A phenylalanine sat at the heart of the binding site, on a largely hydrophobic stretch of helix bordered by charged residues. It belonged to the target, an RsbT co-antagonist protein RsbRD N-terminal domain-containing protein from Pseudomonadota.

The target sequence: MYLKEDQVSKWVKGNASAAEFLHMVINISHVWDDLIDKDKSLEDEAVNQCFFDALVRLPRNEFYRKNFDHLNSIMMNSISNWLIATDMEREGGELQLNIAFILRSSYVDLITQSALLIGGQAWASQVGKEVRKLTHHERYEGYLRTLDEEKKARQAAAR

The starting design, an 83-residue minibinder: RRRRHGGGSSVDEILDELEDDIIRNLLLALLFAIFALNGAIIAKSRGVANSPVSKAYVSMLLDIAMDALKKAEEKMKEYDAIS

Backbone model:
Amino acid sequence: MYLKEDQVSKWVKGNASAAEFLHMVINISHVWDDLIDKDKSLEDEAVNQCFFDALVRLPRNEFYRKNFDHLNSIMMNSISNWLIATDMEREGGELQLNIAFILRSSYVDLITQSALLIGGQAWASQVGKEVRKLTHHERYEGYLRTLDEEKKARQAAAR
Amino acid sequence: RRRRHGGGSSVDEILDELEDDIIRNLLLALLFAIFALNGAIIAKSRGVANSPVSKAYVSMLLDIAMDALKKAEEKMKEYDAIS
């Protein structure tokens, strides 16, 4: 679900601004996913925090401002891949679902790239393996079950 | 959901879903508009507003926001046609 505060701090070697950046963007990405998923209810606190992070905290974050072009390139790629994954999930098929399973978590690359900016490529490789294992602990079968439930909920809502 | 569930007619359930769709799309539009604004303001302050990355980023976010606004408008028309 959401990553623990001490894990993110470890990955950015205690850089508080980078940890704050990652927590904000990951939280916003989860609210974005919940807004699109019609069968999910949203807590007022989560929505309020999401907009406070986007309006107030993110534009003041020094790590984001310092690394603006690089981080925006990764965010743009993450958004594009999420949209592609959504299309592939709706197409269906074993290959499409396997590809979508990975693409929909492209926001994780913000963590790896933040680690690269702070600790170099060797550190980024260690972080990347760790964060990907943690992110994908949910098995593929669970992923397929969730997609089937969401499809049925959308079909019921549309009719 | 705080609204009465299952207590109304089929029309009431459809109207509730359309209302929820309108709200969700407006929130999405606002969220992506905020990210586009952040991108534009920070790019200007750093003197990189003309960079290809900054332009592509802002353009992508605005396109997504505009699509969400269009969907919200379509749902409002459906709501009005039924109510």

All structures here were predicted, and the binding outcomes were computed from them rather than measured. Each variant was compared with the working design, the best so far. Edited residues always belong to the binder, and the residues they touch to the target.

## Position 28

The first edit was leucine 28 to threonine. In the binder's first helix, the leucine rested against target Trp32, Leu35 and Ile36. The variant was predicted to be a weaker binder and was dropped. It could not be placed reliably on the target, so contacts offered no firm explanation.

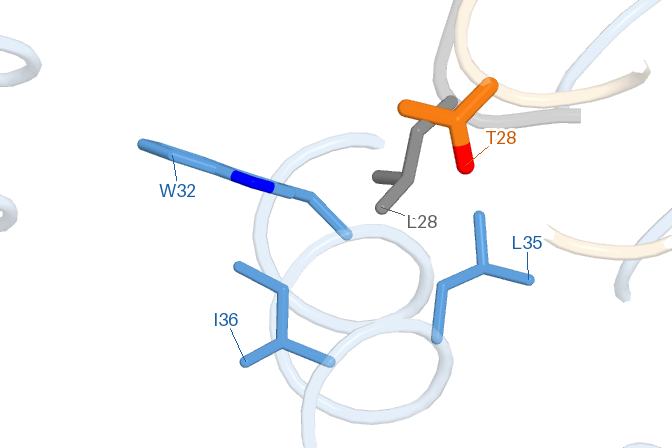
Leucine 28 (gray) to threonine (orange), overlaid on the earlier design's pose, with target Trp32, Leu35 and Ile36 in blue. The close-ups each come from a single predicted structure, whose polar contacts are dashed; a bond that most other predictions lack is treated as absent in the text.

## Positions 37 and 45

Leucine 37 to arginine came with serine 45 to glutamate. Leu37 had no steady partner, while Ser45 hydrogen-bonded to target Arg65. The pair stabilized the modelled complex, and both edits entered the working design. Arg37 lay against Leu55 and hydrogen-bonded to its backbone, and Glu45 formed a salt bridge with Arg65. Either could have supplied the gain.

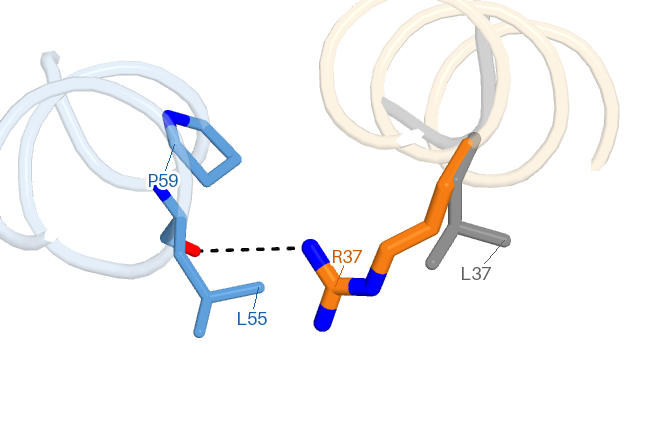
Leucine 37 to arginine, with target Leu55 and Pro59.

## Position 45

Glutamate 45 to arginine reversed the charge paired with target Arg65. The predicted outcome for engagement was a loss. Two positive side chains now sat close together and probably repelled each other, and binder Arg37 lost its hydrogen bond. Glutamate stayed.

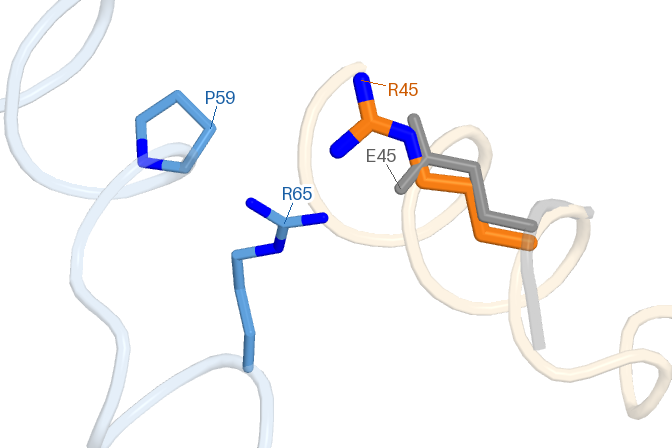
Glutamate 45 to arginine, with target Pro59 and Arg65.

## Positions 34 and 45

This variant combined isoleucine 34 to leucine with glutamate 45 to arginine. Ile34 touched target Phe51, Ala54 and Leu55, and Glu45 paired with Arg65. The result was a far weaker predicted binder, with no dependable bound arrangement. Since Arg45 alone had cost less, leucine's different branching probably added to the damage.

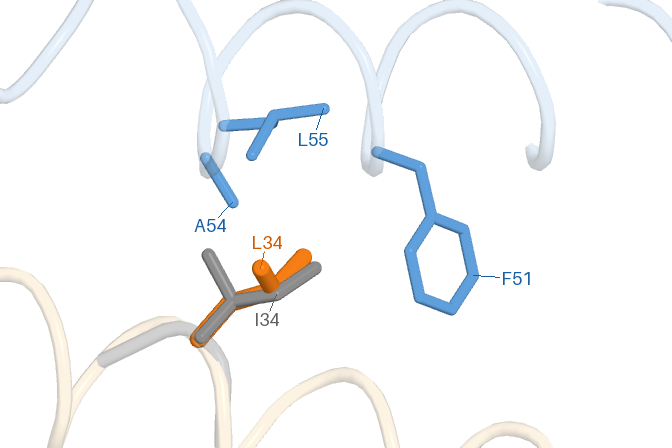
Isoleucine 34 to leucine, with target Phe51, Ala54 and Leu55.

## Position 46

Arginine 46 to leucine replaced a residue that leaned on target Phe68 and hydrogen-bonded to the backbone of Arg65. The edit greatly stabilized the predicted complex and was kept. Leu46 held on to Phe68, while binder Phe35 gained contacts with Ala54 and Met75, and binder Arg24 with Leu35. Leucine probably suited the aromatic ring while removing a positive charge near Arg65.

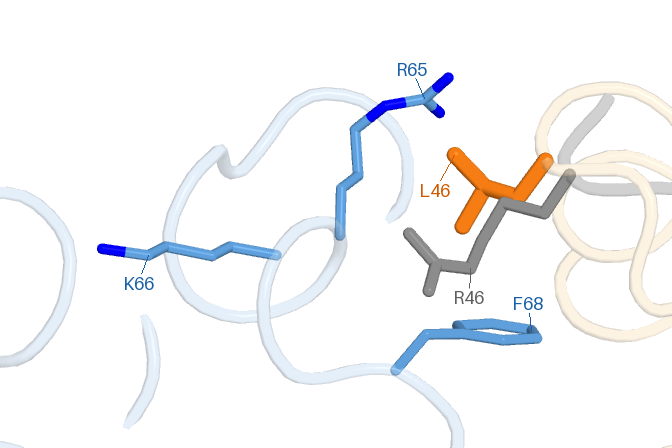
Arginine 46 to leucine, with target Arg65, Lys66 and Phe68.

## Position 28 again

Leucine 28 to threonine returned on the new working design, where the leucine still touched target Trp32, Leu35 and Ile36. Predicted engagement was essentially unchanged, and leucine stayed. Threonine only grazed those residues. Perhaps the edits gathered since had made this patch less critical.

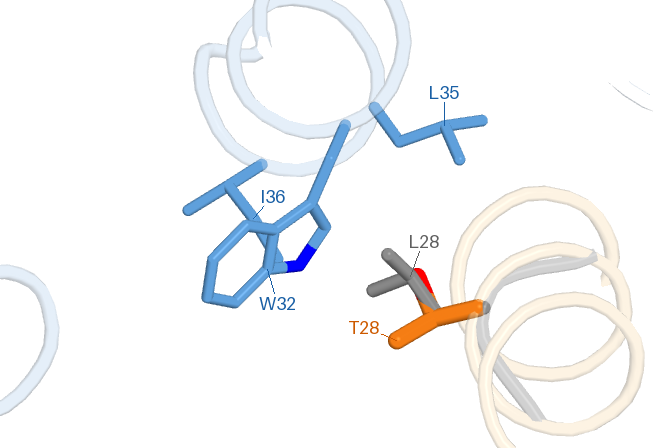
Leucine 28 to threonine, with target Trp32, Leu35 and Ile36.

## Positions 14 and 30

Isoleucine 14 to leucine accompanied leucine 30 to serine. Ile14 had no lasting contact, whereas Leu30 lay against target Phe51. The variant was modelled as a weaker binder. Leu14 found no partner either, and Ser30 still reached Phe51. A small polar group may have covered the ring poorly, though neither edit was tested alone.

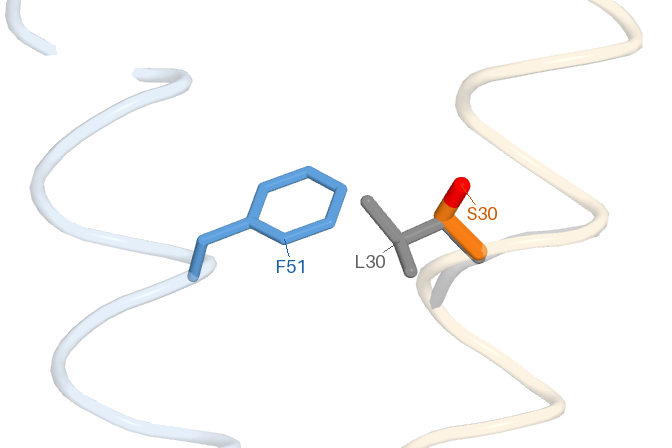
Leucine 30 to serine, with target Phe51.

## Positions 34 and 46

Isoleucine 34 to phenylalanine was paired with leucine 46 to glutamate. Ile34 sat against target Phe51, Ala54 and Leu55, and Leu46 against Phe68. The edits destabilized the computed complex. Phe34 missed Ala54, and Glu46 traded Phe68 for a salt bridge with Arg65. That bridge apparently could not make up for poorer hydrophobic packing.

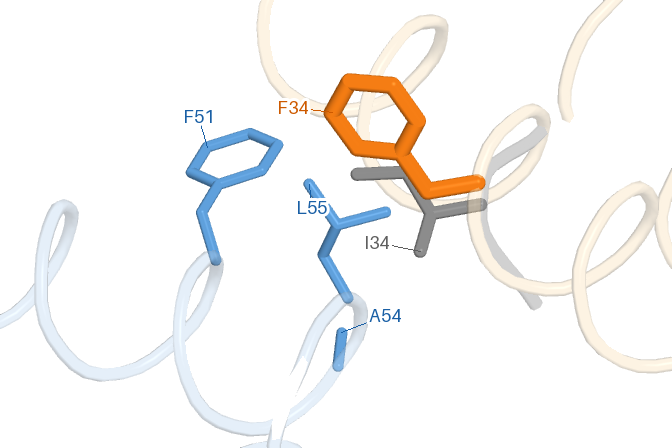
Isoleucine 34 to phenylalanine, with target Phe51, Ala54 and Leu55.

## Positions 34 and 42

Next came isoleucine 34 to threonine and isoleucine 42 to lysine. Ile34 occupied its patch beside target Phe51, while Ile42 touched Pro59, Tyr64 and Phe68. The outcome for predicted engagement was a large loss. Thr34 let go of Phe51, and Lys42 lost Tyr64 while bringing positive charge near Arg65. Reduced packing and repulsion plausibly both contributed.

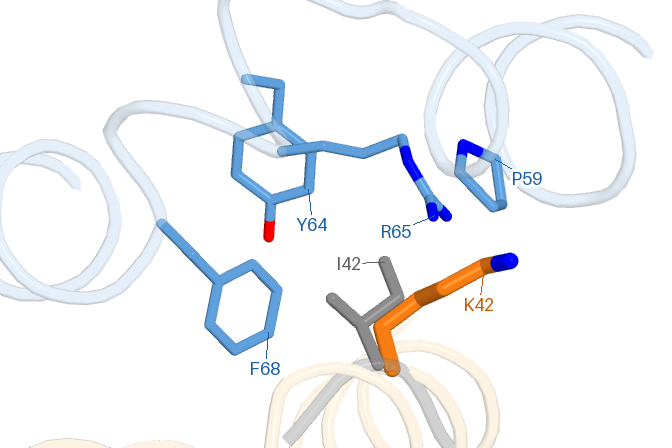
Isoleucine 42 to lysine, with target Pro59, Tyr64, Arg65 and Phe68.

## Position 34

Isoleucine 34 to alanine shortened the side chain spanning target Phe51, Ala54 and Leu55. This made a weaker predicted binder. Alanine reached only Leu55, and binder Arg24 and Arg37 lost some packing too. A methyl group was probably too small to fill the space.

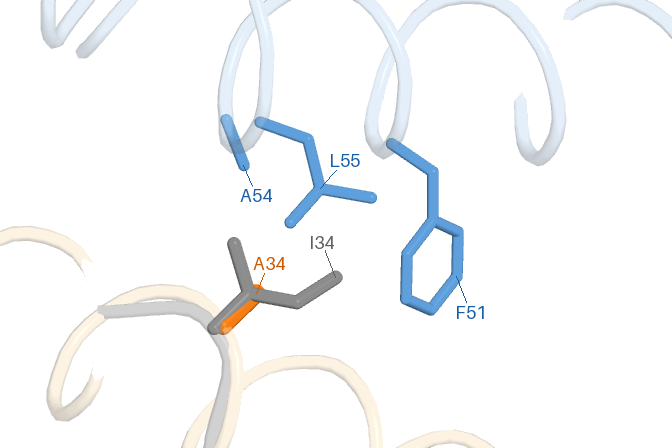
Isoleucine 34 to alanine, with target Phe51, Ala54 and Leu55.

## Position 23

Isoleucine 23 to lysine changed a first-helix residue with no consistent target contact. It left the modelled complex about as stable as before and was not kept. Lysine also stayed clear of the target, which likely explains the tolerance.

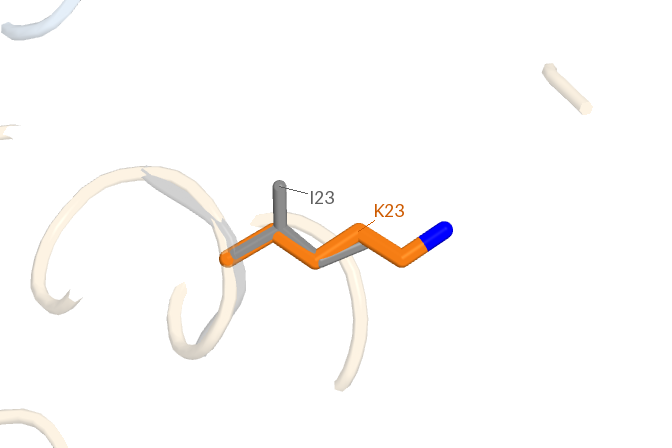
Isoleucine 23 to lysine, with no target residue near enough to draw.

## Position 17

Glutamate 17 to tyrosine altered a residue that only brushed target Lys38. Computed engagement showed no real change, and glutamate remained. Tyrosine made equally glancing contact, suggesting that this peripheral position contributed little.

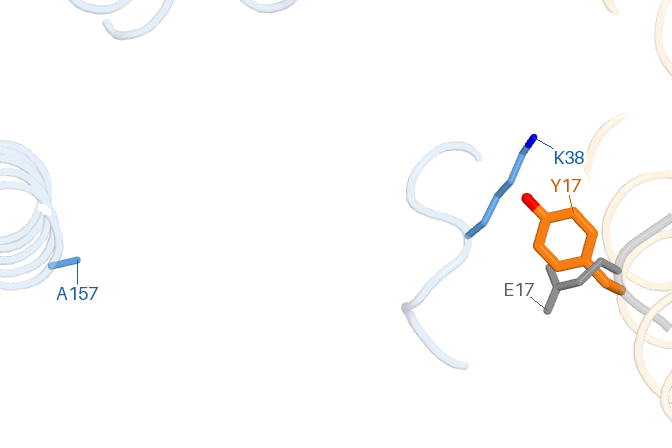
Glutamate 17 to tyrosine, with target Lys38 and Ala157.

## Positions 28 and 43

Leucine 28 to tryptophan came with alanine 43 to valine. Leu28 met target Trp32, Leu35 and Ile36, and Ala43 met Phe68. The variant was predicted to bind far more weakly. Both positions kept their partners, and Trp28 even reached Trp82, but binder Leu31 lost Ile28 and Cys50. Extra bulk at either position may have nudged the helix out of its seat.

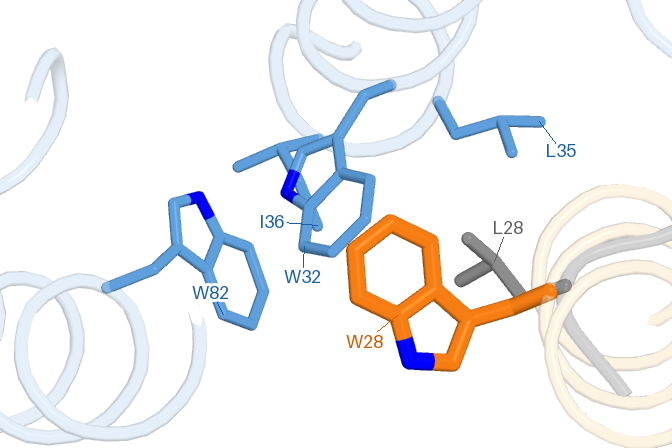
Leucine 28 to tryptophan, with target Trp32, Leu35, Ile36 and Trp82.

## Position 56

In the binder's second helix, alanine 56 to valine enlarged a residue facing target Met76. The complex's predicted stability hardly moved, so alanine stayed. Valine touched the same methionine, apparently fitting without adding anything useful.

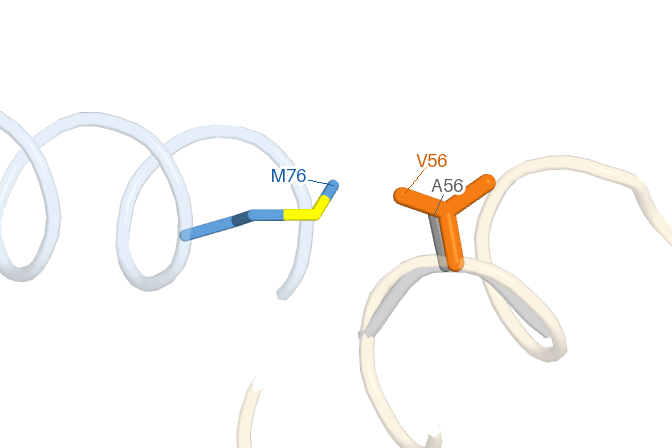
Alanine 56 to valine, with target Met76.

## Positions 21 and 60

Aspartate 21 to tyrosine was combined with methionine 60 to asparagine. Asp21 formed a salt bridge with target Lys38, and Met60 stretched across Met76, Ile79 and Ser80. The outcome for modelled engagement was a loss. Tyr21 touched Lys38 without pairing charges, and Asn60 reached only Met76. Either the missing bridge or the reduced hydrophobic cover could have been responsible.

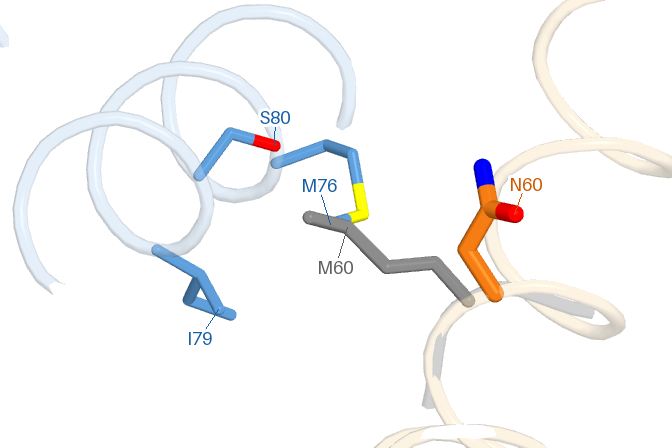
Methionine 60 to asparagine, with target Met76, Ile79 and Ser80.

## Positions 31 and 34

This variant carried leucine 31 to valine and isoleucine 34 to tyrosine. Leu31 nestled among target Ile28, Cys50 and Phe51, beside Ile34 on Phe51, Ala54 and Leu55. It was a much weaker binder in the prediction. Val31 retained only Phe51 and Tyr34 only Leu55, while binder Arg24 lost hydrogen bonds to the backbone of Asp34 and Lys40. Shrinking one side chain while enlarging its neighbor probably spoiled the fit.

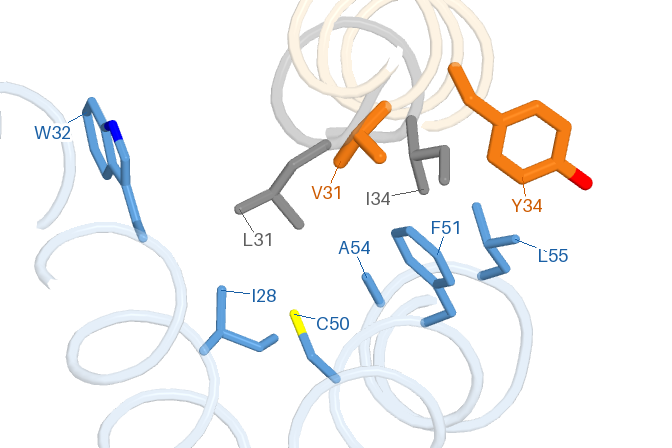
Leucine 31 to valine and isoleucine 34 to tyrosine, with target residues including Ile28, Cys50, Phe51 and Leu55.

## Positions 28 and 61

Leucine 28 to threonine appeared alongside leucine 61 to methionine. Leu28 rested on target Trp32, Leu35 and Ile36, while Leu61, in the second helix, scarcely reached Ile79. The pair stabilized the predicted complex, and both were kept. Thr28 only skimmed Trp32 and Leu35, and binder Phe35 lost some contacts, but Met61 settled against Ile79. Threonine alone had been neutral on this working design, so methionine's longer reach was the likely source of the gain.

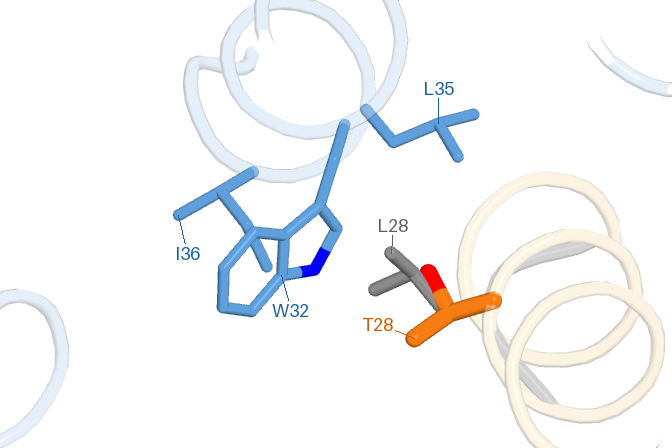
Leucine 28 to threonine, with target Trp32, Leu35 and Ile36.

## What the predictions favored

The best design overall carried Thr28, Arg37, Glu45, Leu46 and Met61, and was predicted to bind far better than the start.

Its sequence: RRRRHGGGSSVDEILDELEDDIIRNLLTALLFAIFARNGAIIAKELGVANSPVSKAYVSMMLDIAMDALKKAEEKMKEYDAIS

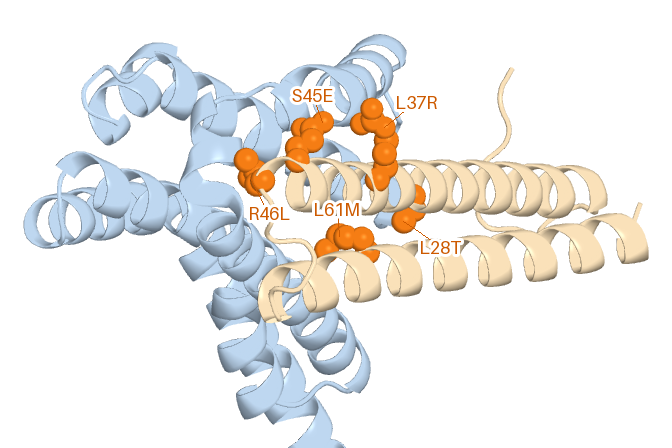
The whole final complex, with the target pale blue, the binder pale orange and side chains that differ from the start as orange spheres.

The predictions favored a binder helix with a closely fitted hydrophobic face: Leu30, Leu31 and Ile34 around target Phe51, and Ile42 and Leu46 against target Phe68. Every variant that replaced Ile34 fared worse, though only alanine was tested alone. On the second helix, they favored long nonpolar side chains, with Met60 and Met61 covering target Ile79.

At the edges, the favored design paired Glu45 with target Arg65 and Asp21 with target Lys38, while binder Arg24, never edited, hydrogen-bonded to the target backbone. Binder positions 17, 23 and 56 tolerated the edits tried, and position 28 accepted threonine only after other edits were in place. The predictions argued against positive charge near target Arg65, small or polar residues in the hydrophobic core, and added bulk at binder positions 28 and 43 together.